The target is an RxLR effector protein from Phytophthora megakarya.

Target sequence: MIGKTNPVSDFSMITLGMMLKDVQFKQKMFKIWDKVPLPEIMHKLGASNLKDKKVAEMVTEYVQRLNRQTP

Starting antibody Fv, with heavy (H:) and light (L:) chains each numbered sequentially: VH: EVQLVESGAEVKKPGASVKVSCKASGYNFTRSLLHWVRQAPGQRLEWMGWIDPKTGYAKYSQKFQDRVTITRDTSASTAYMELSSLRSEDTAIYYCARAKWVRVNTETGHARYALDYWGQGTLVTVSS VL: QSALTQPASVSGSPGQSITISCTGTSSDDGEGNSVSWFQQHPGKAPKLMLYDVSKRPSGVSSRFSGSKSGNTASLTISGLQAEDEADYYCSSTDQYATAVFGGGTKLTVL

Modelled complex:
Amino acid sequence: MIGKTNPVSDFSMITLGMMLKDVQFKQKMFKIWDKVPLPEIMHKLGASNLKDKKVAEMVTEYVQRLNRQTP
Amino acid sequence: EVQLVESGAEVKKPGASVKVSCKASGYNFTRSLLHWVRQAPGQRLEWMGWIDPKTGYAKYSQKFQDRVTITRDTSASTAYMELSSLRSEDTAIYYCARAKWVRVNTETGHARYALDYWGQGTLVTVSS
Amino acid sequence: QSALTQPASVSGSPGQSITISCTGTSSDDGEGNSVSWFQQHPGKAPKLMLYDVSKRPSGVSSRFSGSKSGNTASLTISGLQAEDEADYYCSSTDQYATAVFGGGTKLTVL
């Protein structure tokens, strides 16, 4: 029941936990995140998730992935 | 190097519209928010809105949301700000500015940005 | 949305140090924790001098430094020079990337 057919938010604690454990799942979720403005991603994650250092590092990784396509 | 080059000065009559362009170079245009900020003569900087070029989604200041439209053309690496129903108090210099990701503050859970590169400014004069 | 309060003006003599304050008025102190500072000379676009309170972009003199205490961020300019005479704005973004600017401080070098 976990995955893209699950109505659980793409920004939920469960989804984040899976992203932290599975690199391939994380990369798939980053592609989904690409359809959302970065400030809205931050808002949907919420302050409580962003206080978690592992989540904050993963978000930084996501931003760096975007920036690797810059000059 | 990062550059933001804006369109030339405009003179408009009250009730008209103006569309200012901002062409980006030296970075991946789709990967950073682009903000519009204006400054009336002798006044403070005033935020108007931003666009996410990746998605085309724009967010507007409550003050301007009824009159401003921010768009982009990714193939031209260009953002546009259109302000309608111009009044004399809309006389100002209009800047575009790129938002740099700073970090998440894990003490507060808030993401932070900084406006690191600015266009040269576009003077829009509204006179009867 | 937070408001940022700056003194309207500040002055100093060449070689002195001056400090410009930027105080948030929101109970959400997150606004003051990542303040940017801009220098603006007449007729010019703002230039980013400091971000994230104290970080200096490449090419900005080490005479410019930043700090924070509680809800107040400070820009300090040491070894004041004539060309430092300008308007200075503090700024921050909220959780939606909305930019907020202080009212600006006119620095006069006497």

All structures and effects described here are computed predictions rather than measurements, and real binding may differ.

Q: What happens on changing H:Gly109 to Met? This CDR-H3 glycine just grazes the target's Ala47, Leu50 and Lys51.

A: The modelled interface deteriorates sharply, and the starting design remains the reference, the best design so far against which each variant is judged. The variant has no reliable docking position. Methionine may be too large for the space, or the loop may need a backbone shape that glycine adopts most easily.

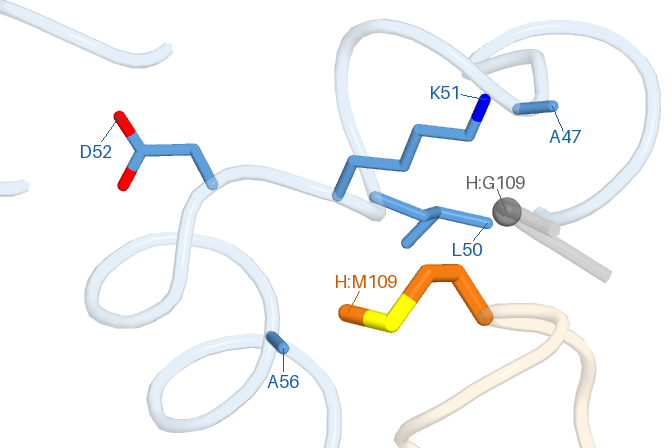
H:Gly109 to Met near Ala47, Leu50 and Lys51, with the old side chain gray, the new one orange and target residues blue. Here and below, any dashes link polar atoms that lie close in one sampled model; some don't hold up in repeat predictions, and the text doesn't count them.

Q: What about H:Tyr27 to Phe, H:Arg31 to Thr and H:Thr106 to Trp together? In CDR-H1, H:Tyr27 rests on the target's Pro71, while H:Arg31 lies against Leu66 and Thr70 and hydrogen-bonds to Gln69. H:Thr106 in CDR-H3 meets the target's Lys51.

A: Computed binding goes down. H:Phe27 has no lasting contact, H:Thr31 touches the target's Leu66 and Asn67 and hydrogen-bonds to the latter, and H:Trp106 stays on Lys51. L:Ala97 also leaves the target's Pro39. A looser hold on the target's tail could contribute, but no single replacement can be blamed.

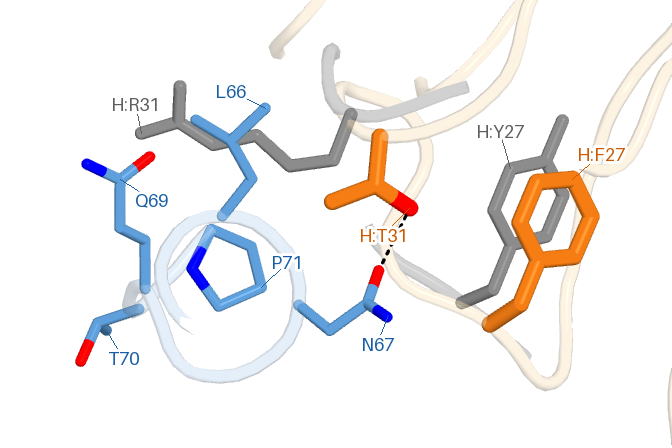
H:Arg31 to Thr and H:Tyr27 to Phe, with the target's Leu66, Asn67 and Gln69 to Pro71.

Q: How does a variant with H:Leu33 to Tyr, H:Gly109 to Ala and H:Tyr113 to Ser fare? H:Leu33 in CDR-H1 sits on the target's Pro39. In CDR-H3, H:Gly109 skims Ala47, Leu50 and Lys51, and H:Tyr113 skims Leu38, Pro39 and Met42.

A: It is expected to be a much weaker binder. No dependable arrangement of the complex emerges, so the contacts cannot tell us which replacement is responsible.

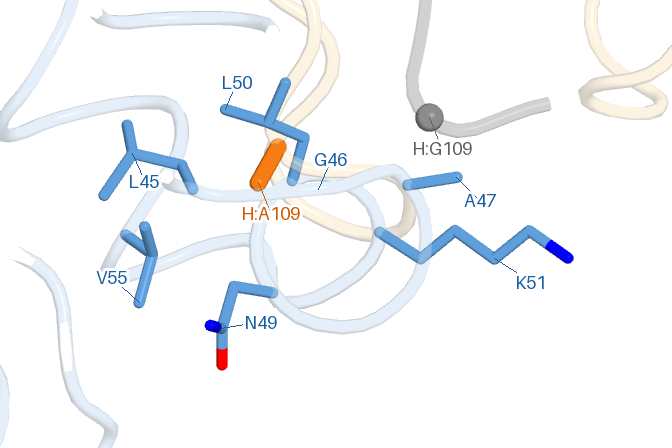
H:Gly109 to Ala, overlaid on the reference's pose, near the target's Gly46, Ala47, Leu50 and Lys51.

Q: What does H:Leu33 to Tyr do alone, at that contact with the target's Pro39?

A: The calculation strongly disfavors it, and again the binding position is uncertain. Leucine offers a compact, nonpolar surface to the proline ring, and the longer, rigid tyrosine probably does not fit. This replacement could explain the previous result by itself, leaving the effects of H:Ala109 and H:Ser113 unknown.

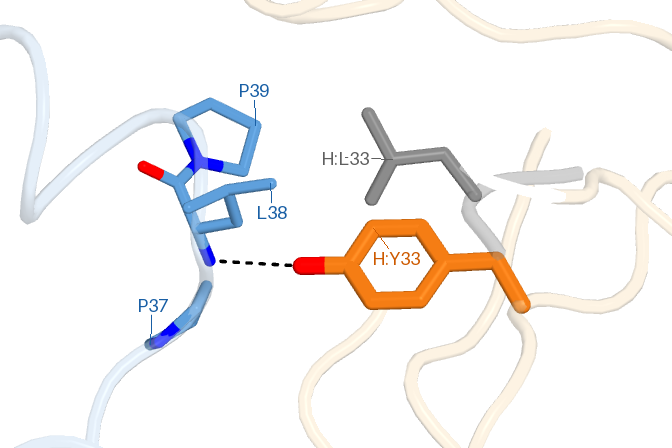
H:Leu33 to Tyr beside the target's Pro37, Leu38 and Pro39.

Q: Suppose we combine H:Asn28 to Ile, H:Asp52 to Ser and L:Tyr96 to Ile? H:Asn28 in CDR-H1 touches the target's Thr70, and H:Asp52 in CDR-H2 touches Pro37. L:Tyr96 in CDR-L3 leans on His43 and hydrogen-bonds to it.

A: The combination is predicted to destabilize the complex greatly. Without a trustworthy docked structure, the cause stays open, though polar groups are removed or shortened at separate parts of the interface.

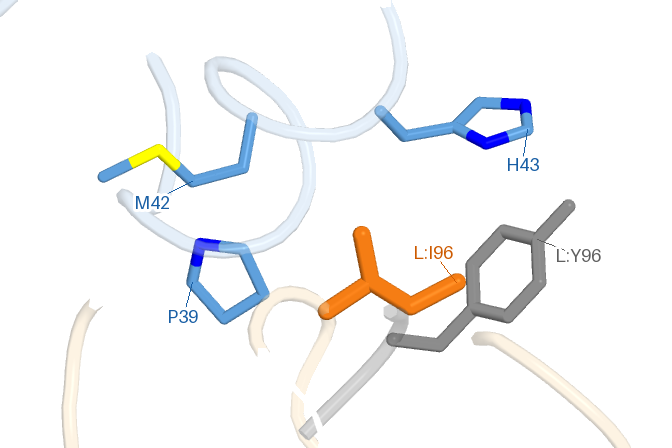
L:Tyr96 to Ile with the target's Pro39, Met42 and His43.

Q: What follows from H:Trp101 to Phe, H:Thr108 to Ile and L:Asp29 to Met? H:Trp101 in CDR-H3 covers a hydrophobic patch formed by the target's Leu38, Met42, Val59 and Val63. H:Thr108 brushes Ala47 and Lys51, and L:Asp29 in CDR-L1 makes no stable contact.

A: The modelled interface improves, and this variant becomes the reference. H:Phe101 keeps the target's Leu38, Val59 and Val63, and H:Val104 now reaches Val59 too. H:Ile108 remains marginal and L:Met29 stays clear of the target, while H:Tyr27 loses Pro71 and L:Ala97 loses Pro39. The smaller ring may let CDR-H3 settle more snugly onto the helices, although its effect is not separated from the other replacements.

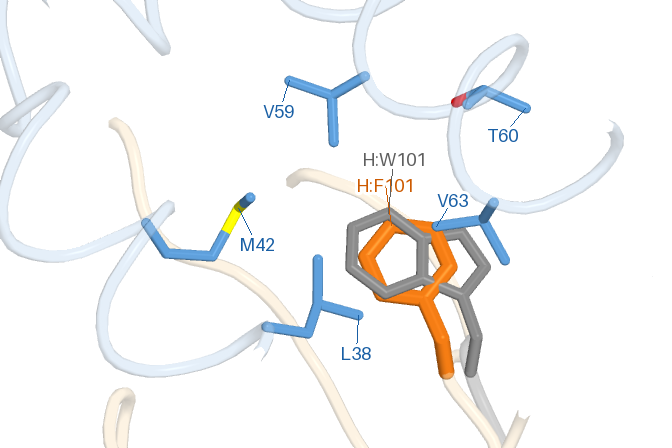
H:Trp101 to Phe among the target's Leu38, Met42, Val59, Thr60 and Val63.

Q: How does the new reference respond to H:Gly109 to Arg? The glycine now lies lightly against the target's Gly46, Ala47, Leu50 and Lys51.

A: Computed binding drops steeply, and the antibody finds no convincing placement. Arginine could repel the target's Lys51, but uncharged methionine has a similar effect, so crowding or loss of glycine's backbone freedom is the likelier cause.

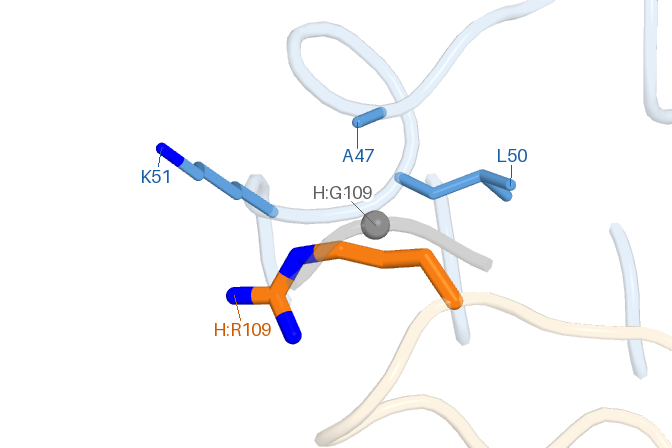
H:Gly109 to Arg near the target's Ala47, Leu50 and Lys51.

Q: What comes of L:Gln95 to Val with L:Tyr96 to His? In CDR-L3, the glutamine only grazes the target's Pro39, while the tyrosine touches and hydrogen-bonds to His43.

A: Predicted binding is about the same, and the reference stands. L:Val95 still grazes the target's Pro39, and L:His96 makes only faint contact with Pro39 and His43. The tyrosine's hydrogen bond appears dispensable, perhaps because water can satisfy such groups at an interface's edge.

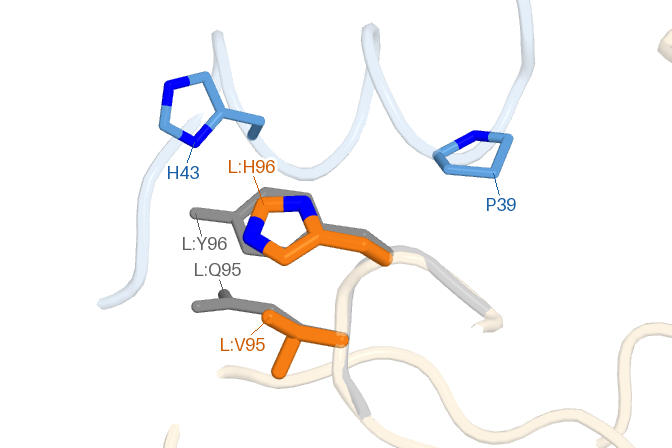
L:Tyr96 to His and L:Gln95 to Val, with the target's Pro39 and His43.

Q: What is the effect of H:Ser32 to Tyr in CDR-H1 plus H:Asn105 to Asp in CDR-H3? Neither original residue has a persistent contact with the target.

A: The pair is predicted to stabilize the complex, and both replacements are carried forward. H:Tyr32 reaches the target's Asn67, while H:Asp105 makes no steady contact. H:Phe101 picks up Met42, though hydrogen bonds disappear between H:Lys54 and Tyr62 and between L:Tyr96 and His43. Added packing may outweigh those losses, but the credit cannot be divided.

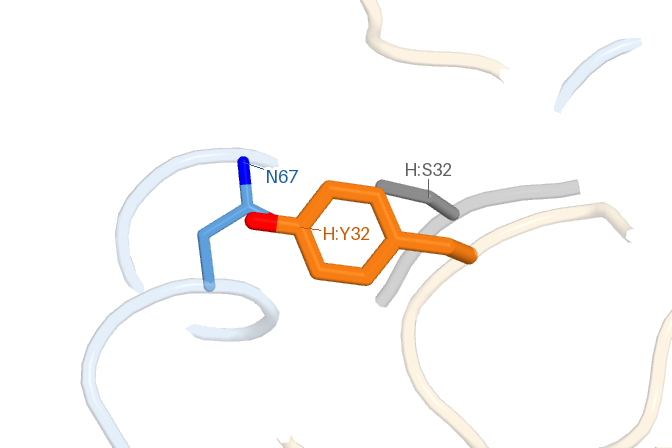
H:Ser32 to Tyr beside the target's Asn67.

Q: What does L:Gln95 to Glu do, where the glutamine makes only glancing contact with the target's Pro39?

A: The calculation shows no clear preference, so the replacement is not kept. L:Glu95 is just as peripheral, which probably explains why its charge matters little. L:Tyr96 regains its hydrogen bond to the target's His43, and H:Tyr32 loses Asn67.

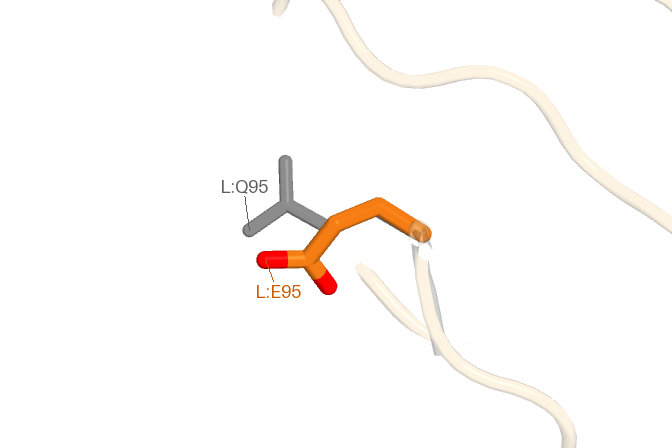
L:Gln95 to Glu, with no target residue near enough to be drawn.

Q: And L:Gln95 to Glu together with L:Tyr96 to Gly? In the reference, the glutamine grazes the target's Pro39 and the tyrosine rests on His43.

A: Computed binding again holds level. Both new residues merely skim the target's Pro39, and H:Tyr32 again leaves Asn67. Comparison with the previous variant suggests that the entire tyrosine side chain contributes little.

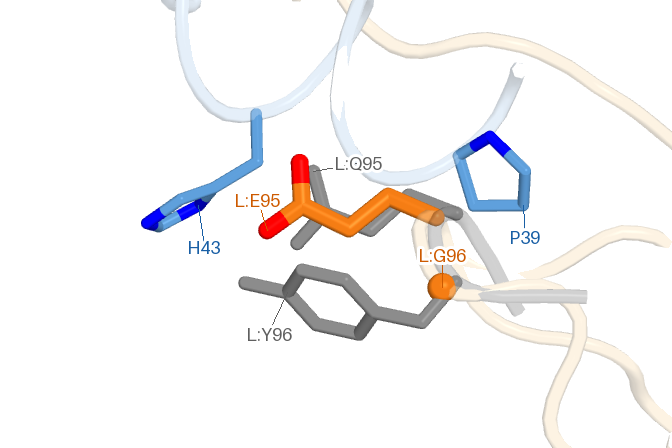
L:Tyr96 to Gly and L:Gln95 to Glu, with the target's Pro39 and His43.

Q: What happens with H:Glu107 to Asp, at a CDR-H3 position in slight contact with the target's Lys51?

A: The modelled interface is essentially unchanged, and the reference stays. The shorter acid keeps the same faint contact. Neither residue seems to form a firm salt bridge with the lysine, so length may make little difference.

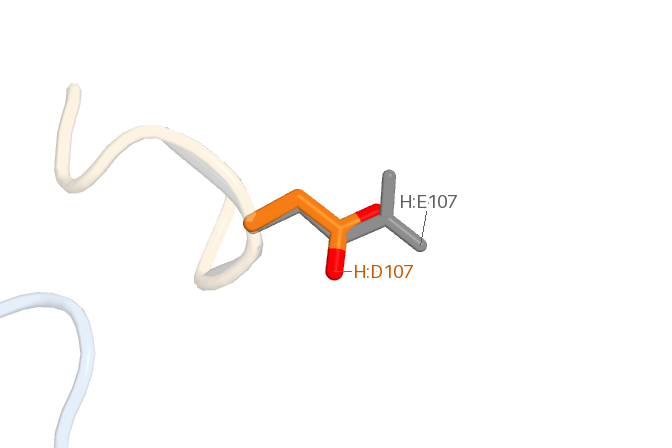
H:Glu107 to Asp, with no target residue close enough to appear.

Q: How does H:Arg31 to Leu fare? The arginine now lies against the target's Leu66 and hydrogen-bonds to its backbone, with its positive charge close to that of the target's Arg65.

A: It is expected to bind about as well as the reference and is not adopted. H:Leu31 keeps the contact with Leu66. Relief of charge repulsion may be offset by the lost hydrogen bond.

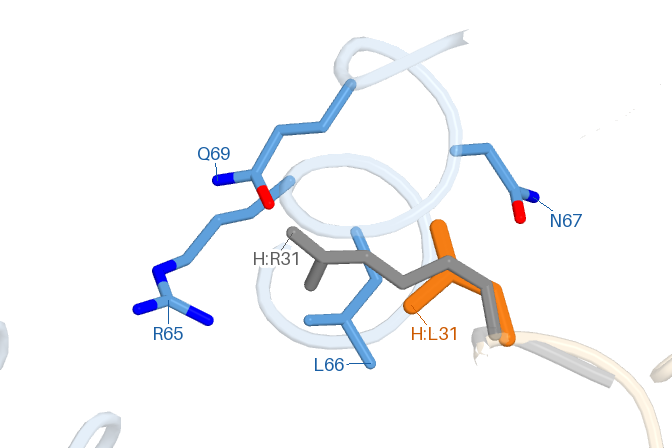
H:Arg31 to Leu near the target's Arg65, Leu66, Asn67 and Gln69.

Q: What about H:Arg31 to Gly, at the same site next to the target's Arg65 and Leu66?

A: This variant is favored by the calculation and becomes the reference. H:Gly31 only brushes the target's Leu66 and Asn67. Elsewhere, H:Asp52 gains a hydrogen bond to the backbone of Leu38, while H:Phe101 loses contact with that residue. Leucine also removes the charge without a predicted gain, so glycine's small size or flexibility probably matters, perhaps by letting the heavy chain reseat itself.

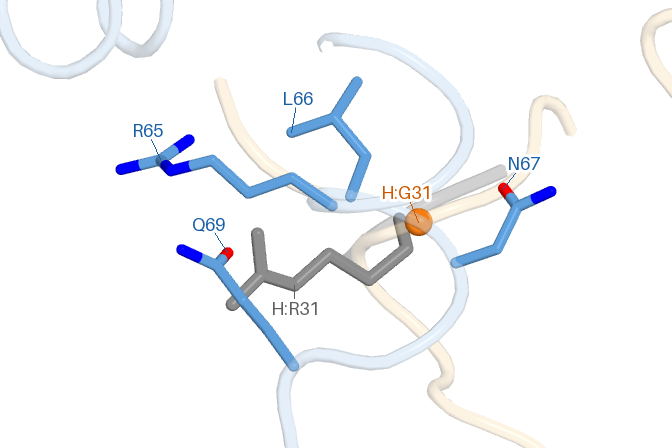
H:Arg31 to Gly near the target's Arg65, Leu66, Asn67 and Gln69.

Q: What results from H:Gly109 to Glu with L:Tyr96 to Asn? The glycine skims the target's Gly46, Ala47, Leu50 and Lys51, and the tyrosine rests on His43.

A: Computed binding falls a long way. H:Glu109 presses against the target's Ala47 and Lys51, while L:Asn96 just grazes Pro39. H:Trp50 gains Pro37 and H:Phe101 regains Leu38, but H:Thr55 loses Pro37, H:Phe101 loses Met42, and the backbone hydrogen bond from H:Asp52 disappears. Since L:Tyr96 is dispensable in earlier variants, H:Glu109 is the likelier cause, even with a charge complementary to Lys51.

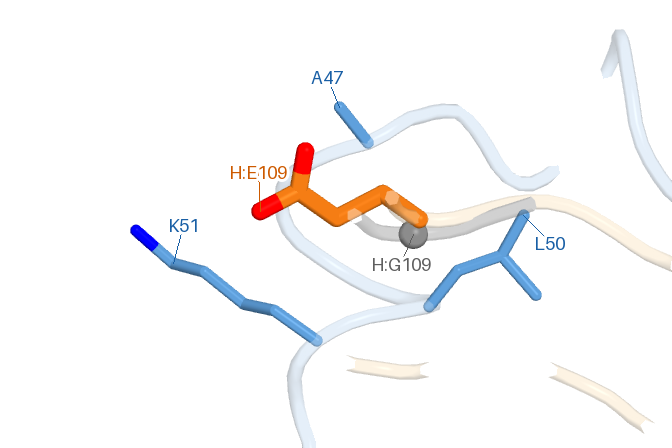
H:Gly109 to Glu with the target's Ala47, Leu50 and Lys51.

Q: What do H:Leu33 to Trp, H:Phe101 to Tyr and H:Ile108 to Trp do together? H:Leu33 sits on the target's Pro39, H:Phe101 on Met42 and Val63, and H:Ile108 lightly meets Ala47 and Lys51.

A: The modelled interface deteriorates markedly. H:Trp33 spans the target's Leu38 and Pro39, H:Tyr101 adds Leu38 and Thr60 with a hydrogen bond to the latter, and H:Trp108 stays marginal. H:Trp50 gains Pro37 and L:Tyr96 hydrogen-bonds to His43. However, H:Asp52 loses its bond to Leu38, H:Thr55 loses Pro37 and H:Val104 loses Val59. Extra bulk may displace these neighbors, and the earlier tyrosine result makes H:Trp33 a suspect. New contacts need not mean a better fit.

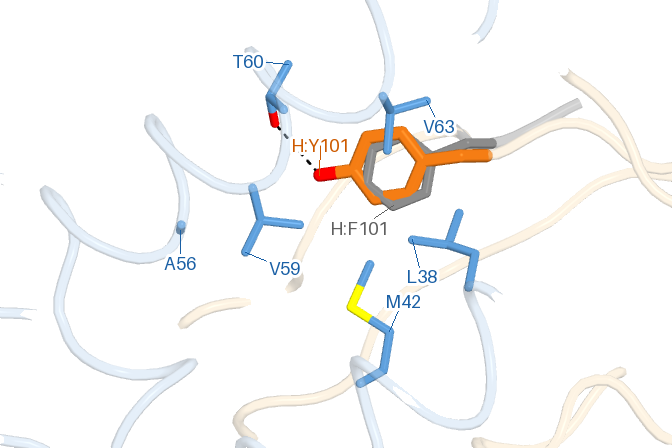
H:Phe101 to Tyr among the target's Leu38, Met42, Ala56, Val59, Thr60 and Val63.

Q: What happens with H:Asp52 to Asn, H:Gly109 to Asn and H:Ala111 to Gly? H:Asp52 touches the target's Pro37 and hydrogen-bonds to the Leu38 backbone. In CDR-H3, H:Gly109 skims Gly46, Ala47, Leu50 and Lys51, and H:Ala111 rests on Met42.

A: The variant is expected to be a far weaker binder, with no well-defined position on the target. Losing H:Gly109 could be enough, but altering the aspartate's hydrogen bonding or removing the alanine's methyl group may also cost something.

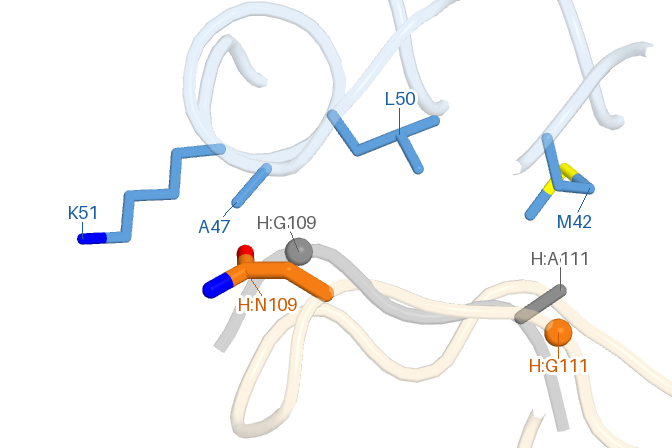
H:Gly109 to Asn and H:Ala111 to Gly, with the target's Met42, Ala47, Leu50 and Lys51.

The best design overall is the reference established by H:Arg31 to Gly, which also carries H:Tyr32, H:Phe101, H:Asp105, H:Ile108 and L:Met29. Its interface is confidently modelled, and it is predicted to bind much more strongly than the starting design.

Final sequence: VH: EVQLVESGAEVKKPGASVKVSCKASGYNFTGYLLHWVRQAPGQRLEWMGWIDPKTGYAKYSQKFQDRVTITRDTSASTAYMELSSLRSEDTAIYYCARAKFVRVDTEIGHARYALDYWGQGTLVTVSS VL: QSALTQPASVSGSPGQSITISCTGTSSDMGEGNSVSWFQQHPGKAPKLMLYDVSKRPSGVSSRFSGSKSGNTASLTISGLQAEDEADYYCSSTDQYATAVFGGGTKLTVL

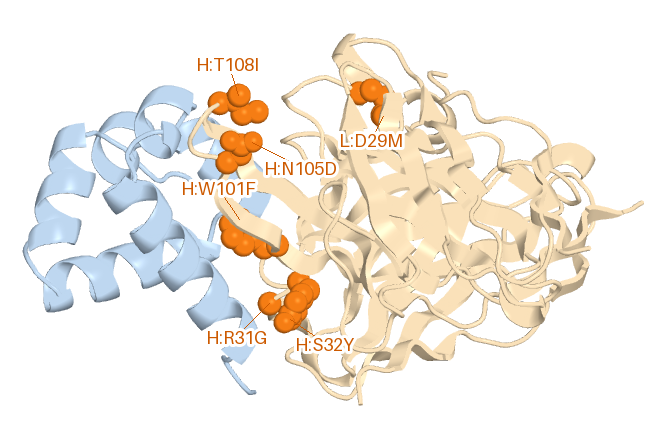
The whole final complex, with the target pale blue, the binder pale orange and side chains that differ from the start as orange spheres.

The predictions favor a binder that covers the target's hydrophobic helical surface with moderately sized side chains. H:Phe101 lies on Met42 and Val63, H:Val104 on Leu50, Ala56 and Val59, and H:Ala111 on Met42, with H:Thr106 alongside at Lys51. The target's Pro39 takes a compact aliphatic residue at H:Leu33, accompanied by H:Trp50.

Around this core, the favored design uses polar groups to hold the target's backbone: H:Asp52 at Leu38, H:Lys54 at Val36, and H:Asn28 at Leu66 and Gln69. H:Thr55 and H:Tyr57 cover the target's Pro37, and H:Tyr32 reaches Asn67. Most of these residues are not tested individually, so their importance is inferred from the modelled structure.

The calculations also favor glycine at H:31 and H:109. Every variant that replaces H:Gly109 is strongly disfavored, whatever the charge, as is every variant with an aromatic ring in place of H:Leu33, so both kinds of replacement are best avoided. L:Gln95, L:Tyr96 and H:Glu107 tolerate some change but offer no predicted gain among the replacements tried.